The target is a putative nucleotidyltransferase from Actinomycetes, and the binder is a nanobody, with both chains numbered sequentially as shown.

Target sequence: MTDEEIDSIVGRIVEVARPERVLMFGSYAKGRATVNSDLDLLVVMPTDAPALVRASEVEPYLGGWAVPVDLHFVTAEELEEYGREEHHFLHSVLRSGQTLYQRDRESGA

Starting nanobody: QVQLQESGGGVVGPGGSLRLACAFSGRTSGIVKIAWFRQTPGEERDFVAAIRLNFGTTSYGDFVEGRFTITRDNAKNTVNLQMNFLKPEDTADYYCAAMEFGSEPDEYSYWGQGTQVTVSS

The predicted pose of the binder on its target:
């Protein structure tokens, strides 16, 4: 998957989901992706939905992908809380992932 | 809103070198690519070089022929264009431009004011 294709996927997610942050992780972030690798993206956005149903609220509006993309949806609170737990999946994402998009902070002190 | 400011233009002899800089500021989180274009009076803008901010991937117009190098200074929201072995044909106004996430291919939403490069014999 080319860098242009990855940026295009992120752009679609930003347009549809208006996330606070998008991180790439897994084999793509480590530079070890193969032809069989999925593009793993963590999408940080506010949501009241339980984790199991978050994808069904967003993915239908993305239109689908010609390449294998695996989307994970979390809140900023979940990322902060569970990202500090060494054995948690989100800790691994923060340690080895690459931020591809982060929303600008609003003006403030 | 993104602001772009070019610098580094000037007058040099054939075979000379110049280094252009594009400083970008404002709401830059949505910017995916920075590019350089050039234009001579009465002509369309020509693509010179581009760099993707997330990956550092570069591309160049065919006329560059390995003479120019685009780089990003990660510590300063700045993209530089090193131009070597300049020819009179490289005389033009040089513009930097920024592409947002979600844009159509090769669509640039923000443009600088330009900086003149003149290569005279």

Every structure and every verdict on binding below was computed, and nothing was measured at the bench.

Trial 1 tested S29A/N54M/F101L on the target: probable impairment, and a large one. The parent sequence stayed as it was. In the parent sequence, S29 in CDR1 hydrogen-bonded through its side chain to target D104 and to the backbone of target Q102 and D104. N54 in CDR2 hydrogen-bonded to target D7, Q98 and L100, and F101 in CDR3 lay against target D7, V10, G11 and Y101. The model gave no dependable placement for any of the three replacements. Alanine and methionine can't make the side-chain hydrogen bonds that serine and asparagine made, and leucine has no aromatic ring, so lost polar contacts are a plausible reason. The three mutations came together, so the blame can't be divided.

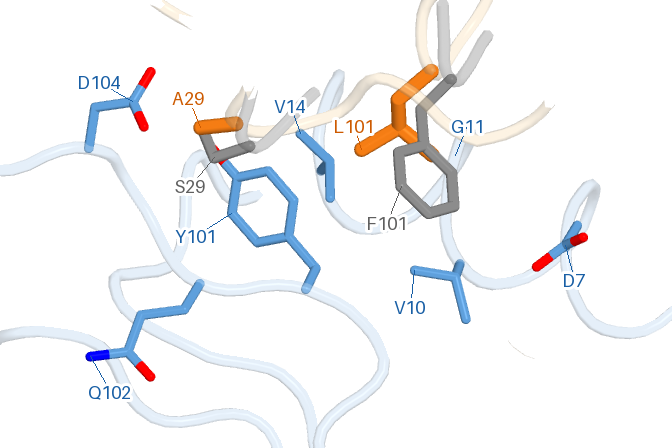
Close-up of S29A and F101L laid onto the earlier design's pose, with the old side chains gray, the new ones orange, and target D7, V10, G11, V14, Y101, Q102 and D104 blue. In every panel, a dashed line is a polar contact in that particular model; the description keeps to bonds found in a majority of the models.

Trial 2: flagging S29G/G30S/F101Y — probably tighter than the parent sequence, so all three mutations were carried forward. G29 gave up the serine side chain's hydrogen bonds but made one from its own backbone to target D104. S30, also in CDR1, now rested against target Y101, which G30 had hardly reached. Y101 in CDR3 kept all of F101's neighbors, added target L100, and hydrogen-bonded to that residue's backbone. The likeliest reason is that tyrosine keeps the aromatic ring and adds a hydroxyl, giving this partly greasy, partly polar patch both things it can use. The swaps at 29 and 30 may have helped too.

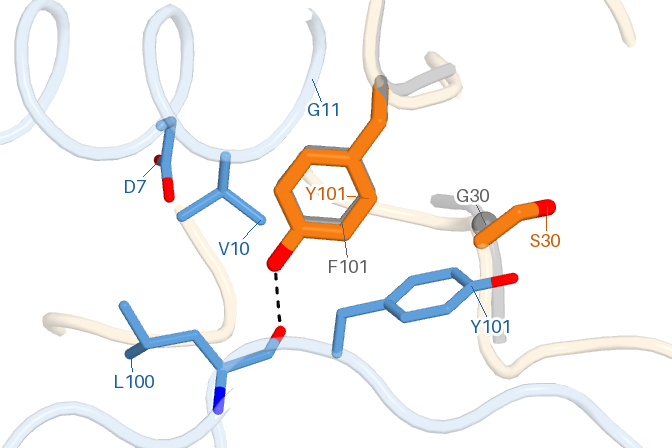
Close-up of G30S and F101Y, with target D7, V10, G11, L100 and Y101 drawn.

Trial 3: the predicted effect of V32R/F55Y/G102H on binding, judged against the parent sequence, was a large reduction, and none of it was kept. V32 in CDR1 had sat against target D7. F55 in CDR2 was buried among target D3, I6, D7, M24 and L100, while G102 in CDR3 only just came near target G11. None of the new side chains could be placed with confidence. All three are more polar or bulkier than what they replaced, which probably suits such close-fitting spots poorly, but this trial doesn't show which one mattered.

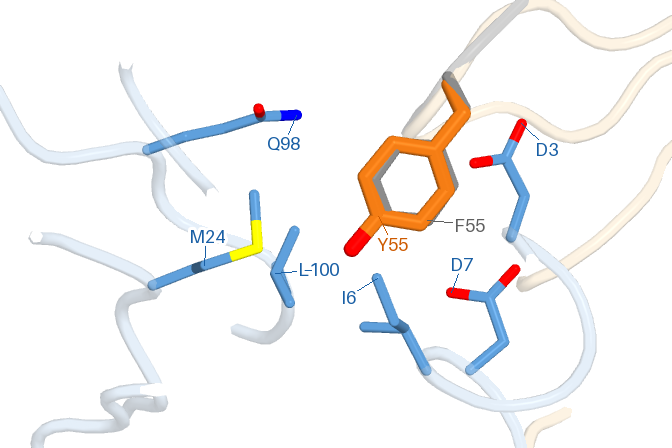
Close-up of F55Y laid onto the earlier design's pose, with target D3, I6, D7, M24, Q98 and L100 drawn.

Trial 4 put T28R/F55V/T57R on the target: probable impairment, again large, and the parent sequence stood. T28 in CDR1 had offered a backbone hydrogen bond to target D104, and T57 in CDR2 a side-chain one to target D3. F55 filled the same pocket as before. The new residues had no trustworthy position. You might expect two arginines to do well beside acidic D3 and D104, but that attraction didn't rescue the design. One possible reason is that valine is smaller than phenylalanine and has no ring to fill the space at 55, though the arginines could equally be at fault.

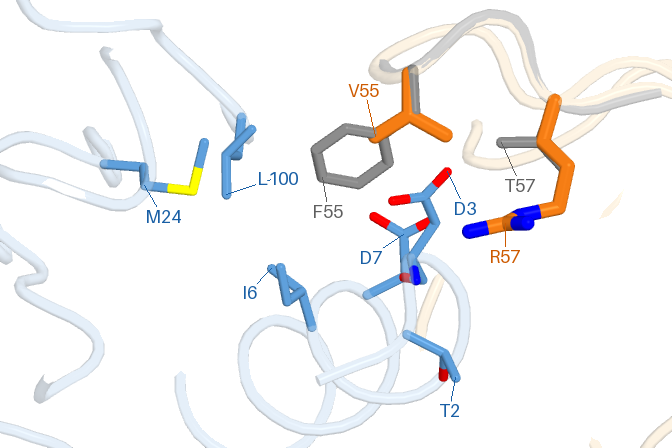
Close-up of F55V and T57R laid onto the earlier design's pose, with target T2, D3, I6, D7, M24 and L100 drawn.

Trial 5: flagging T28N/N54Y/T57H — probably much looser than the parent sequence, which was therefore left alone. N54 had been anchoring CDR2 to the target's strand: its backbone hydrogen-bonded to target Q98, its side chain hydrogen-bonded to the backbone of L100, and it also lay against L100. T28 and T57 still had their hydrogen bonds to target D104 and D3. The model couldn't settle any of the replacements. Tyrosine is far larger than asparagine and lacks its amide, so a poor fit at 54 is a reasonable guess, but the other two mutations cloud it.

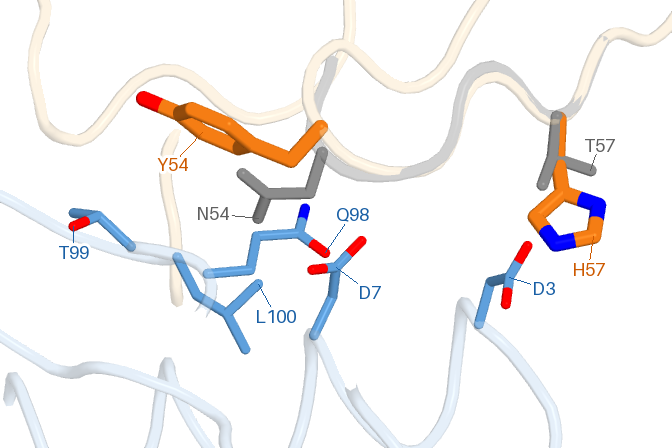
Close-up of N54Y and T57H laid onto the earlier design's pose, with target D3, D7, Q98, T99 and L100 drawn.

Trial 6: the predicted effect of G26M on binding, judged against the parent sequence, was an improvement, and M26 was carried forward. This was a single mutation, at the start of CDR1, so the credit is its own. The contacts don't explain it, though. G26 had only skirted target D104, and M26 made no lasting contact with the target at all. The backbone hydrogen bonds from T28 and G29 to D104 disappeared, while Y101 gained contact with target V14. An indirect effect on the loop's shape is possible, but that's only a guess.

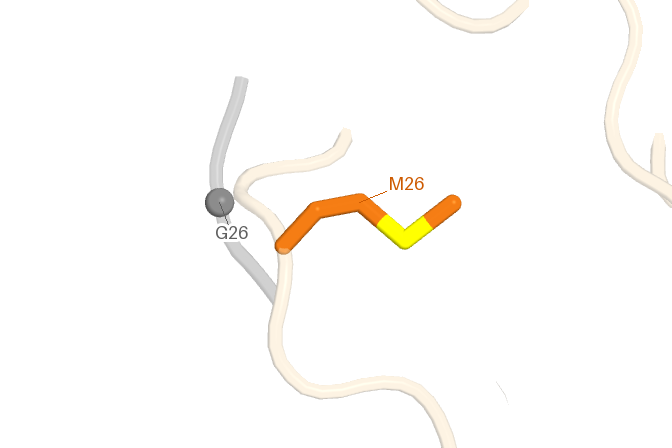
Close-up of G26M, where no target residue is close enough to be drawn.

Trial 7 combined R27F/T57S/M99K on the target: probable improvement, and all three mutations went into the parent sequence. R27 in CDR1 had been only marginally in touch with target D104. F27 lay against target Q102, R103 and D104. S57 in CDR2 kept the hydrogen bond to target D3 and also rested against it. K99 in CDR3, like M99 before it, had no steady contact with the target. Elsewhere, the backbone of Q1 picked up a hydrogen bond to D104. The broad, flat ring of phenylalanine probably covers this end of the target better than the arginine did, but the gain belongs to the set.

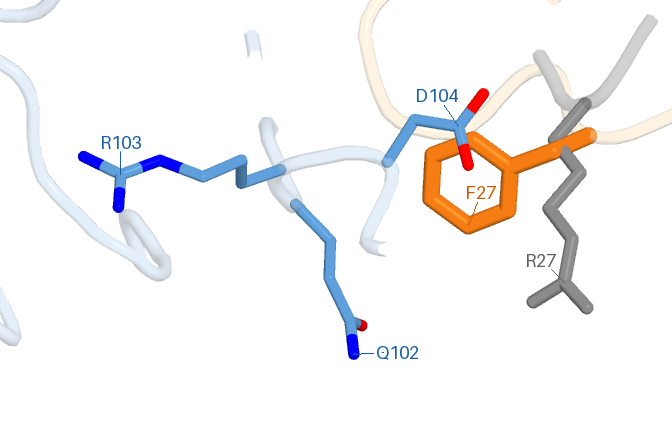
Close-up of R27F, with target Q102, R103 and D104 drawn.

Trial 8: flagging Y101Q — probably much looser than the parent sequence, so Y101 stayed. By now Y101 was the busiest residue in the nanobody. It touched target D7, V10, G11, V14, L100 and Y101, and hydrogen-bonded to D7 and to the backbone of L100. Q101 had no reliable position. Glutamine can still hydrogen-bond, but it has no aromatic ring, which is the probable reason for the loss. Because nothing else changed, this one can be pinned on position 101.

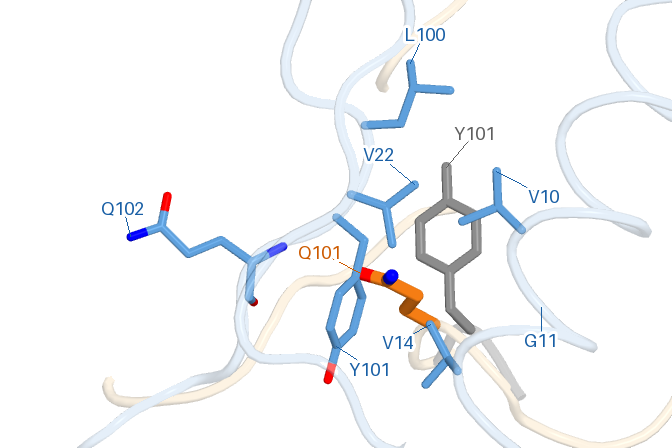
Close-up of Y101Q laid onto the earlier design's pose, with target V10, G11, V14, V22, L100, Y101 and Q102 drawn.

Trial 9: the predicted effect of F27R/S30G/S57T on binding, judged against the parent sequence, was a large reduction, and the parent sequence was kept. This put the starting residues back at all three positions. R27 touched only target D104, losing Q102 and R103. G30 kept its backbone-to-backbone hydrogen bond with Q102 but lost contact with target Y101, and T57 kept only its hydrogen bond to D3. Q1 lost its bond to D104, and R52 in CDR2 no longer lay against D3 or D7. Less surface covered by CDR1 is the likely theme, with no way to rank the three.

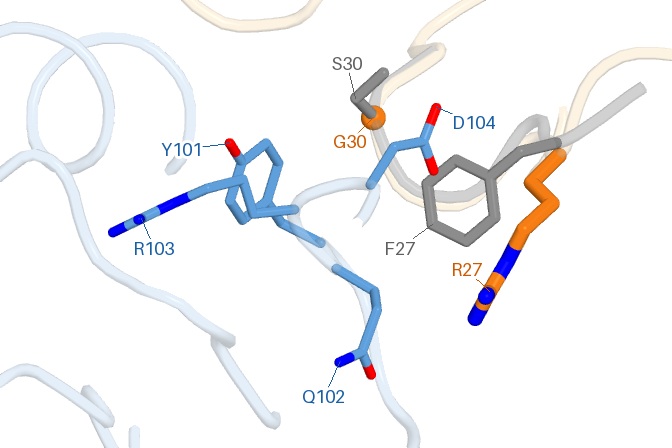
Close-up of F27R and S30G, with target Y101, Q102, R103 and D104 drawn.

Trial 10 tried R52T/N54E/Y101W on the target: probable impairment, a large one, with nothing carried forward. R52 had formed a salt bridge with target D7 and lain against D3, E4 and D7. N54 still held Q98 and L100, and Y101 still had its full set of contacts. None of the replacements settled into a dependable pose. Charge offers the simplest explanation: threonine gives up the positive charge facing an acidic patch, and glutamate adds a negative one nearby. Tryptophan, bulkier than tyrosine and without its hydroxyl, may have hurt as well.

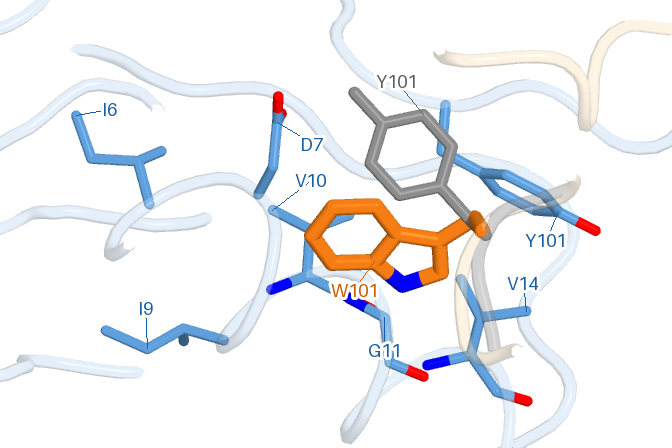
Close-up of Y101W laid onto the earlier design's pose, with target I6, D7, I9, V10, G11, V14 and Y101 drawn.

Trial 11: flagging S30Y/S57T/Y101F — probably much looser than the parent sequence, which remained in place. Here the whole binding pose shifted. Y30 took over much of what Y101 had been doing, touching target D7, V10, G11, V14 and Y101 and hydrogen-bonding to D7. F101 was left against target S8, G11 and R12. T57 kept its hydrogen bond to D3, but F27 lost Q102 and R103. New backbone bonds from M26 and T28 didn't make up for it. A large tyrosine at 30 probably competed for the space that residue 101 needs.

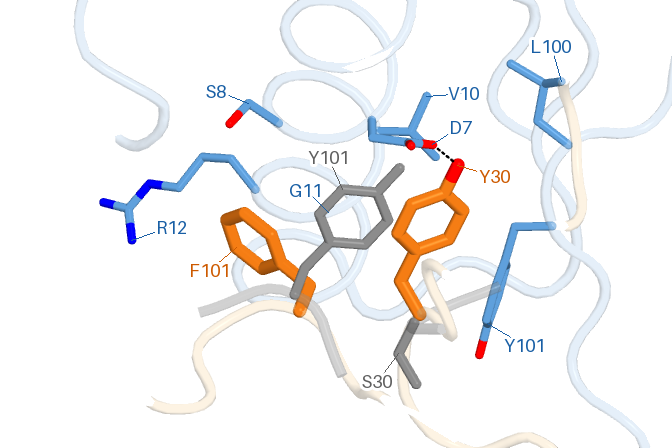
Close-up of S30Y and Y101F, with the old binder laid onto the new pose and target D7, S8, V10, G11, R12, L100 and Y101 drawn.

Trial 12: the predicted effect of G29Q/R52N/Y101F on binding, judged against the parent sequence, was a large reduction, so the parent sequence didn't change. G29 had shared a backbone-to-backbone hydrogen bond with target Q102, R52 held its salt bridge with D7, and Y101 sat in its usual pocket. The new side chains were all left without a credible placement. Asparagine is uncharged, so it can't replace the salt bridge, and phenylalanine lacks tyrosine's hydroxyl. Either could account for the drop, as could the bulkier residue at 29.

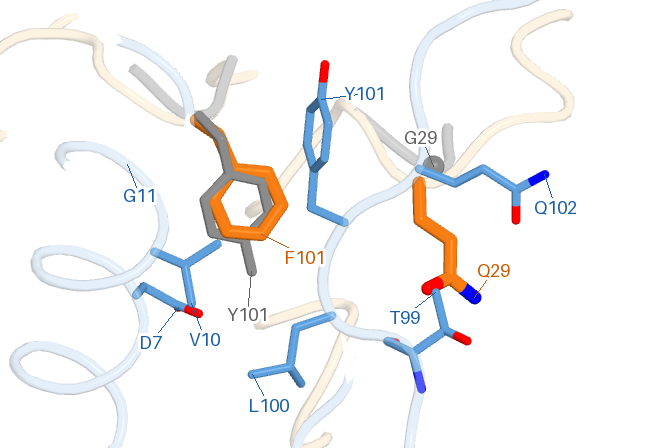
Close-up of G29Q and Y101F, with target D7, V10, G11, T99, L100, Y101 and Q102 drawn.

Trial 13 placed G29S/Y101S/G102K on the target: probable impairment, also large, and none of the mutations was adopted. G29 and Y101 had the contacts already described, while G102 had only brushed target G11 and E15. No replacement had a position worth trusting. Serine keeps a hydroxyl but is much too small to fill the space of an aromatic ring, and that's the probable main problem. The lysine had acidic E15 close by, yet any attraction there didn't save the design.

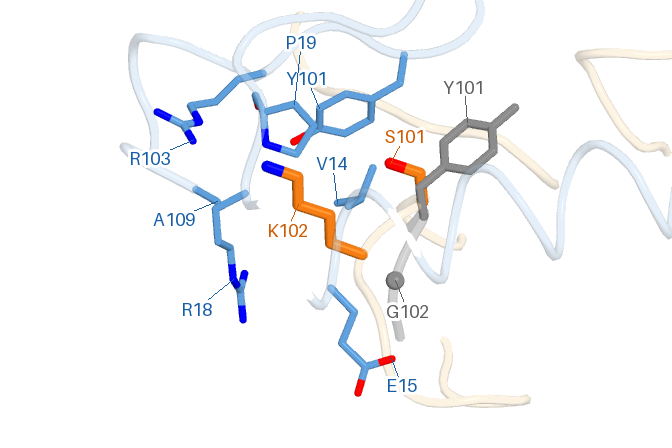
Close-up of Y101S and G102K laid onto the earlier design's pose, with target V14, E15, R18, P19, Y101, R103 and A109 drawn.

Trial 14: flagging G29W/N54Y/G102H — probably much looser than the parent sequence, which carried on unchanged. The mutations replaced two glycines and the asparagine that hydrogen-bonded to target Q98 and L100. The model wasn't sure where any of the new side chains went. All three are much larger than the originals, so crowding is the natural suspicion. N54Y had also been part of an earlier losing set, but neither trial tested it alone.

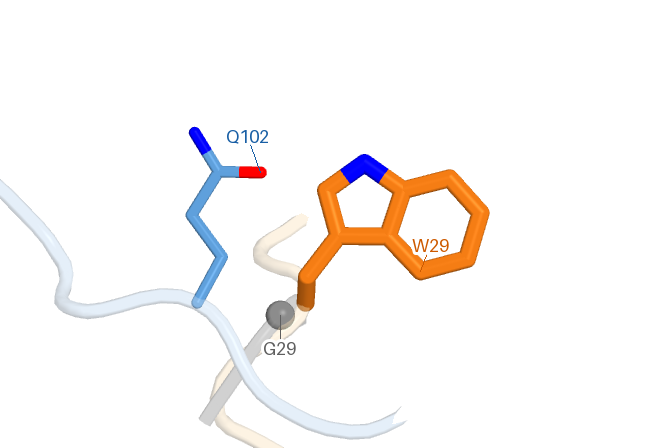
Close-up of G29W laid onto the earlier design's pose, with target Q102 drawn.

Trial 15: the predicted effect of F27W/S30I/Y101F on binding, judged against the parent sequence, was a large reduction, and the parent sequence held. F27 had covered target Q102, R103 and D104, and S30 had touched target Y101 while bonding backbone to backbone with Q102. None of the replacements was placed confidently. All three are fairly greasy, and two of them remove a hydroxyl, so the lost polarity may be the cause. The bulk added at 27 and 30 is another candidate.

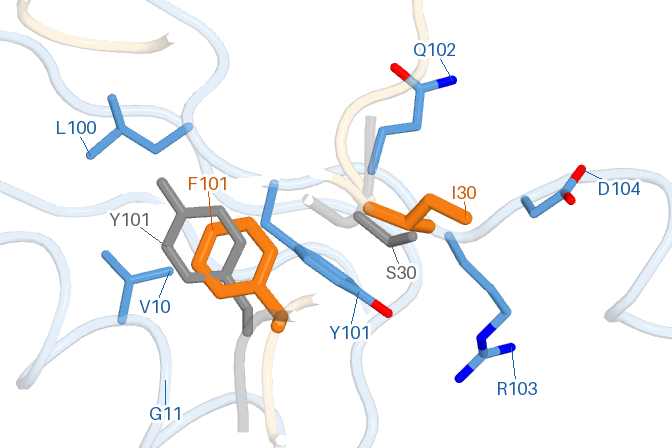
Close-up of S30I and Y101F, with target V10, G11, L100, Y101, Q102, R103 and D104 drawn.

Trial 16 ran F27R/G29S/S57T on the target: probable impairment, large once more, with no change to the parent sequence. S29 actually gained contacts, adding a side-chain hydrogen bond to the backbone of target Q102. R27, however, ended up close to target R105, and like charges repel, which is the likeliest reason for the loss. The backbone bonds from Q1 to D104 and from S30 to Q102 also went, and T57 no longer lay against D3.

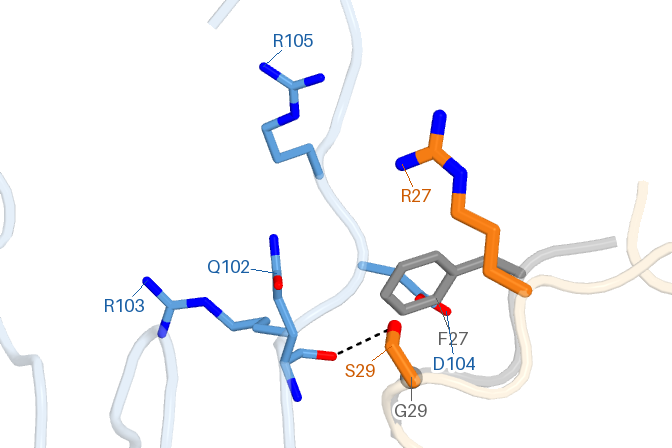
Close-up of F27R and G29S, with target Q102, R103, D104 and R105 drawn.

Trial 17: flagging V32R — probably much looser than the parent sequence, so V32 stayed. This time the mutation was alone, so the loss is its own, and it could have been enough to sink the earlier set that contained it. V32 rested against target D7, and R32 had no dependable position. Opposite charges should attract here, so the arginine's size, next to a spot that held a compact valine, is the more probable problem.

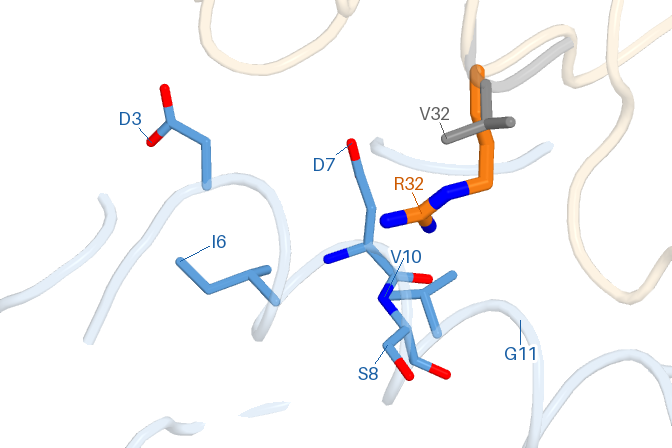
Close-up of V32R laid onto the earlier design's pose, with target D3, I6, D7, S8, V10 and G11 drawn.

Trial 18: the predicted effect of F27Y/G29D/S30G on binding, judged against the parent sequence, was a large reduction, and nothing was kept. All three positions sit in CDR1 against the target's Q102 to D104 stretch. The model offered no firm placement for any of them. Aspartate brings a negative charge toward target D104, so repulsion is a fair inference, though the other two mutations may have contributed.

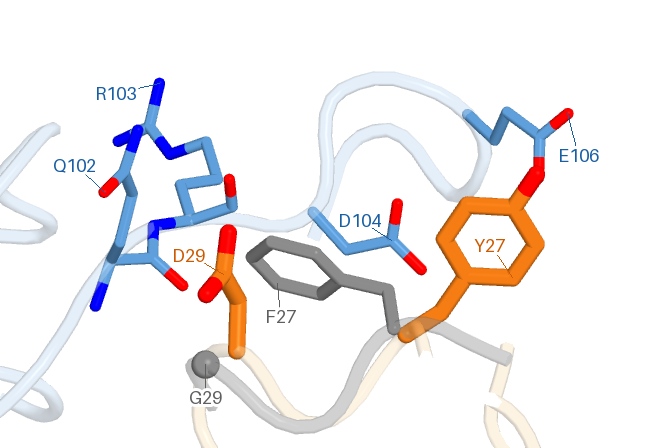
Close-up of F27Y and G29D laid onto the earlier design's pose, with target Q102, R103, D104 and E106 drawn.

The best design overall was therefore the one from trial 7. It differs from the start by G26M, R27F, S29G, G30S, T57S, M99K and F101Y. It was predicted to bind far better than the start, with moderate confidence in the modelled interface.

Final nanobody: QVQLQESGGGVVGPGGSLRLACAFSMFTGSIVKIAWFRQTPGEERDFVAAIRLNFGSTSYGDFVEGRFTITRDNAKNTVNLQMNFLKPEDTADYYCAAKEYGSEPDEYSYWGQGTQVTVSS

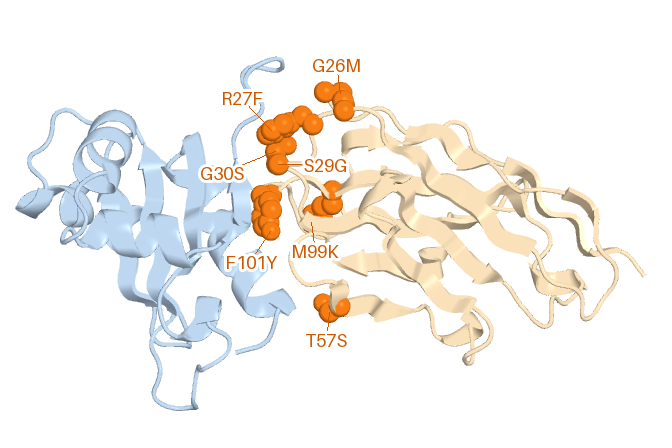
The whole final complex, with the target pale blue, the nanobody pale orange, and the side chains that differ from the start shown as orange spheres.

So what does this target seem to want? The predictions favor a tyrosine at 101 above all, with its ring among target D7, V10, G11, V14 and L100 and its hydrogen bonds to D7 and L100. Glutamine failed there on its own. Leucine, tryptophan, serine and phenylalanine appeared only in losing sets, so the case against each of those is weaker.

In CDR2, they favor keeping R52 for its salt bridge with D7, N54 for its hold on Q98 and L100, and F55 for the greasy pocket around I6, M24 and L100. Every set that changed one of these lost, but none was tested alone. A small hydroxyl residue at 57 suits D3. Serine came in with a winning set, and its margin over threonine is unproven.

In CDR1, keep V32 compact, since arginine failed there by itself. The predictions also favor phenylalanine at 27, glycine at 29 and serine at 30, with the caveat that these always changed in company. M26 helped alone, for reasons the contacts don't show.

Things to avoid are bulk in the tight spots, negative charge facing the acidic D3, E4, D7 and D104, and positive charge near R105. Don't assume that an arginine will pay off just because an acid is nearby. One loose end is E104 in CDR3, which sits close to target E15 with the same charge and was never varied, so it would be a sensible position to test next.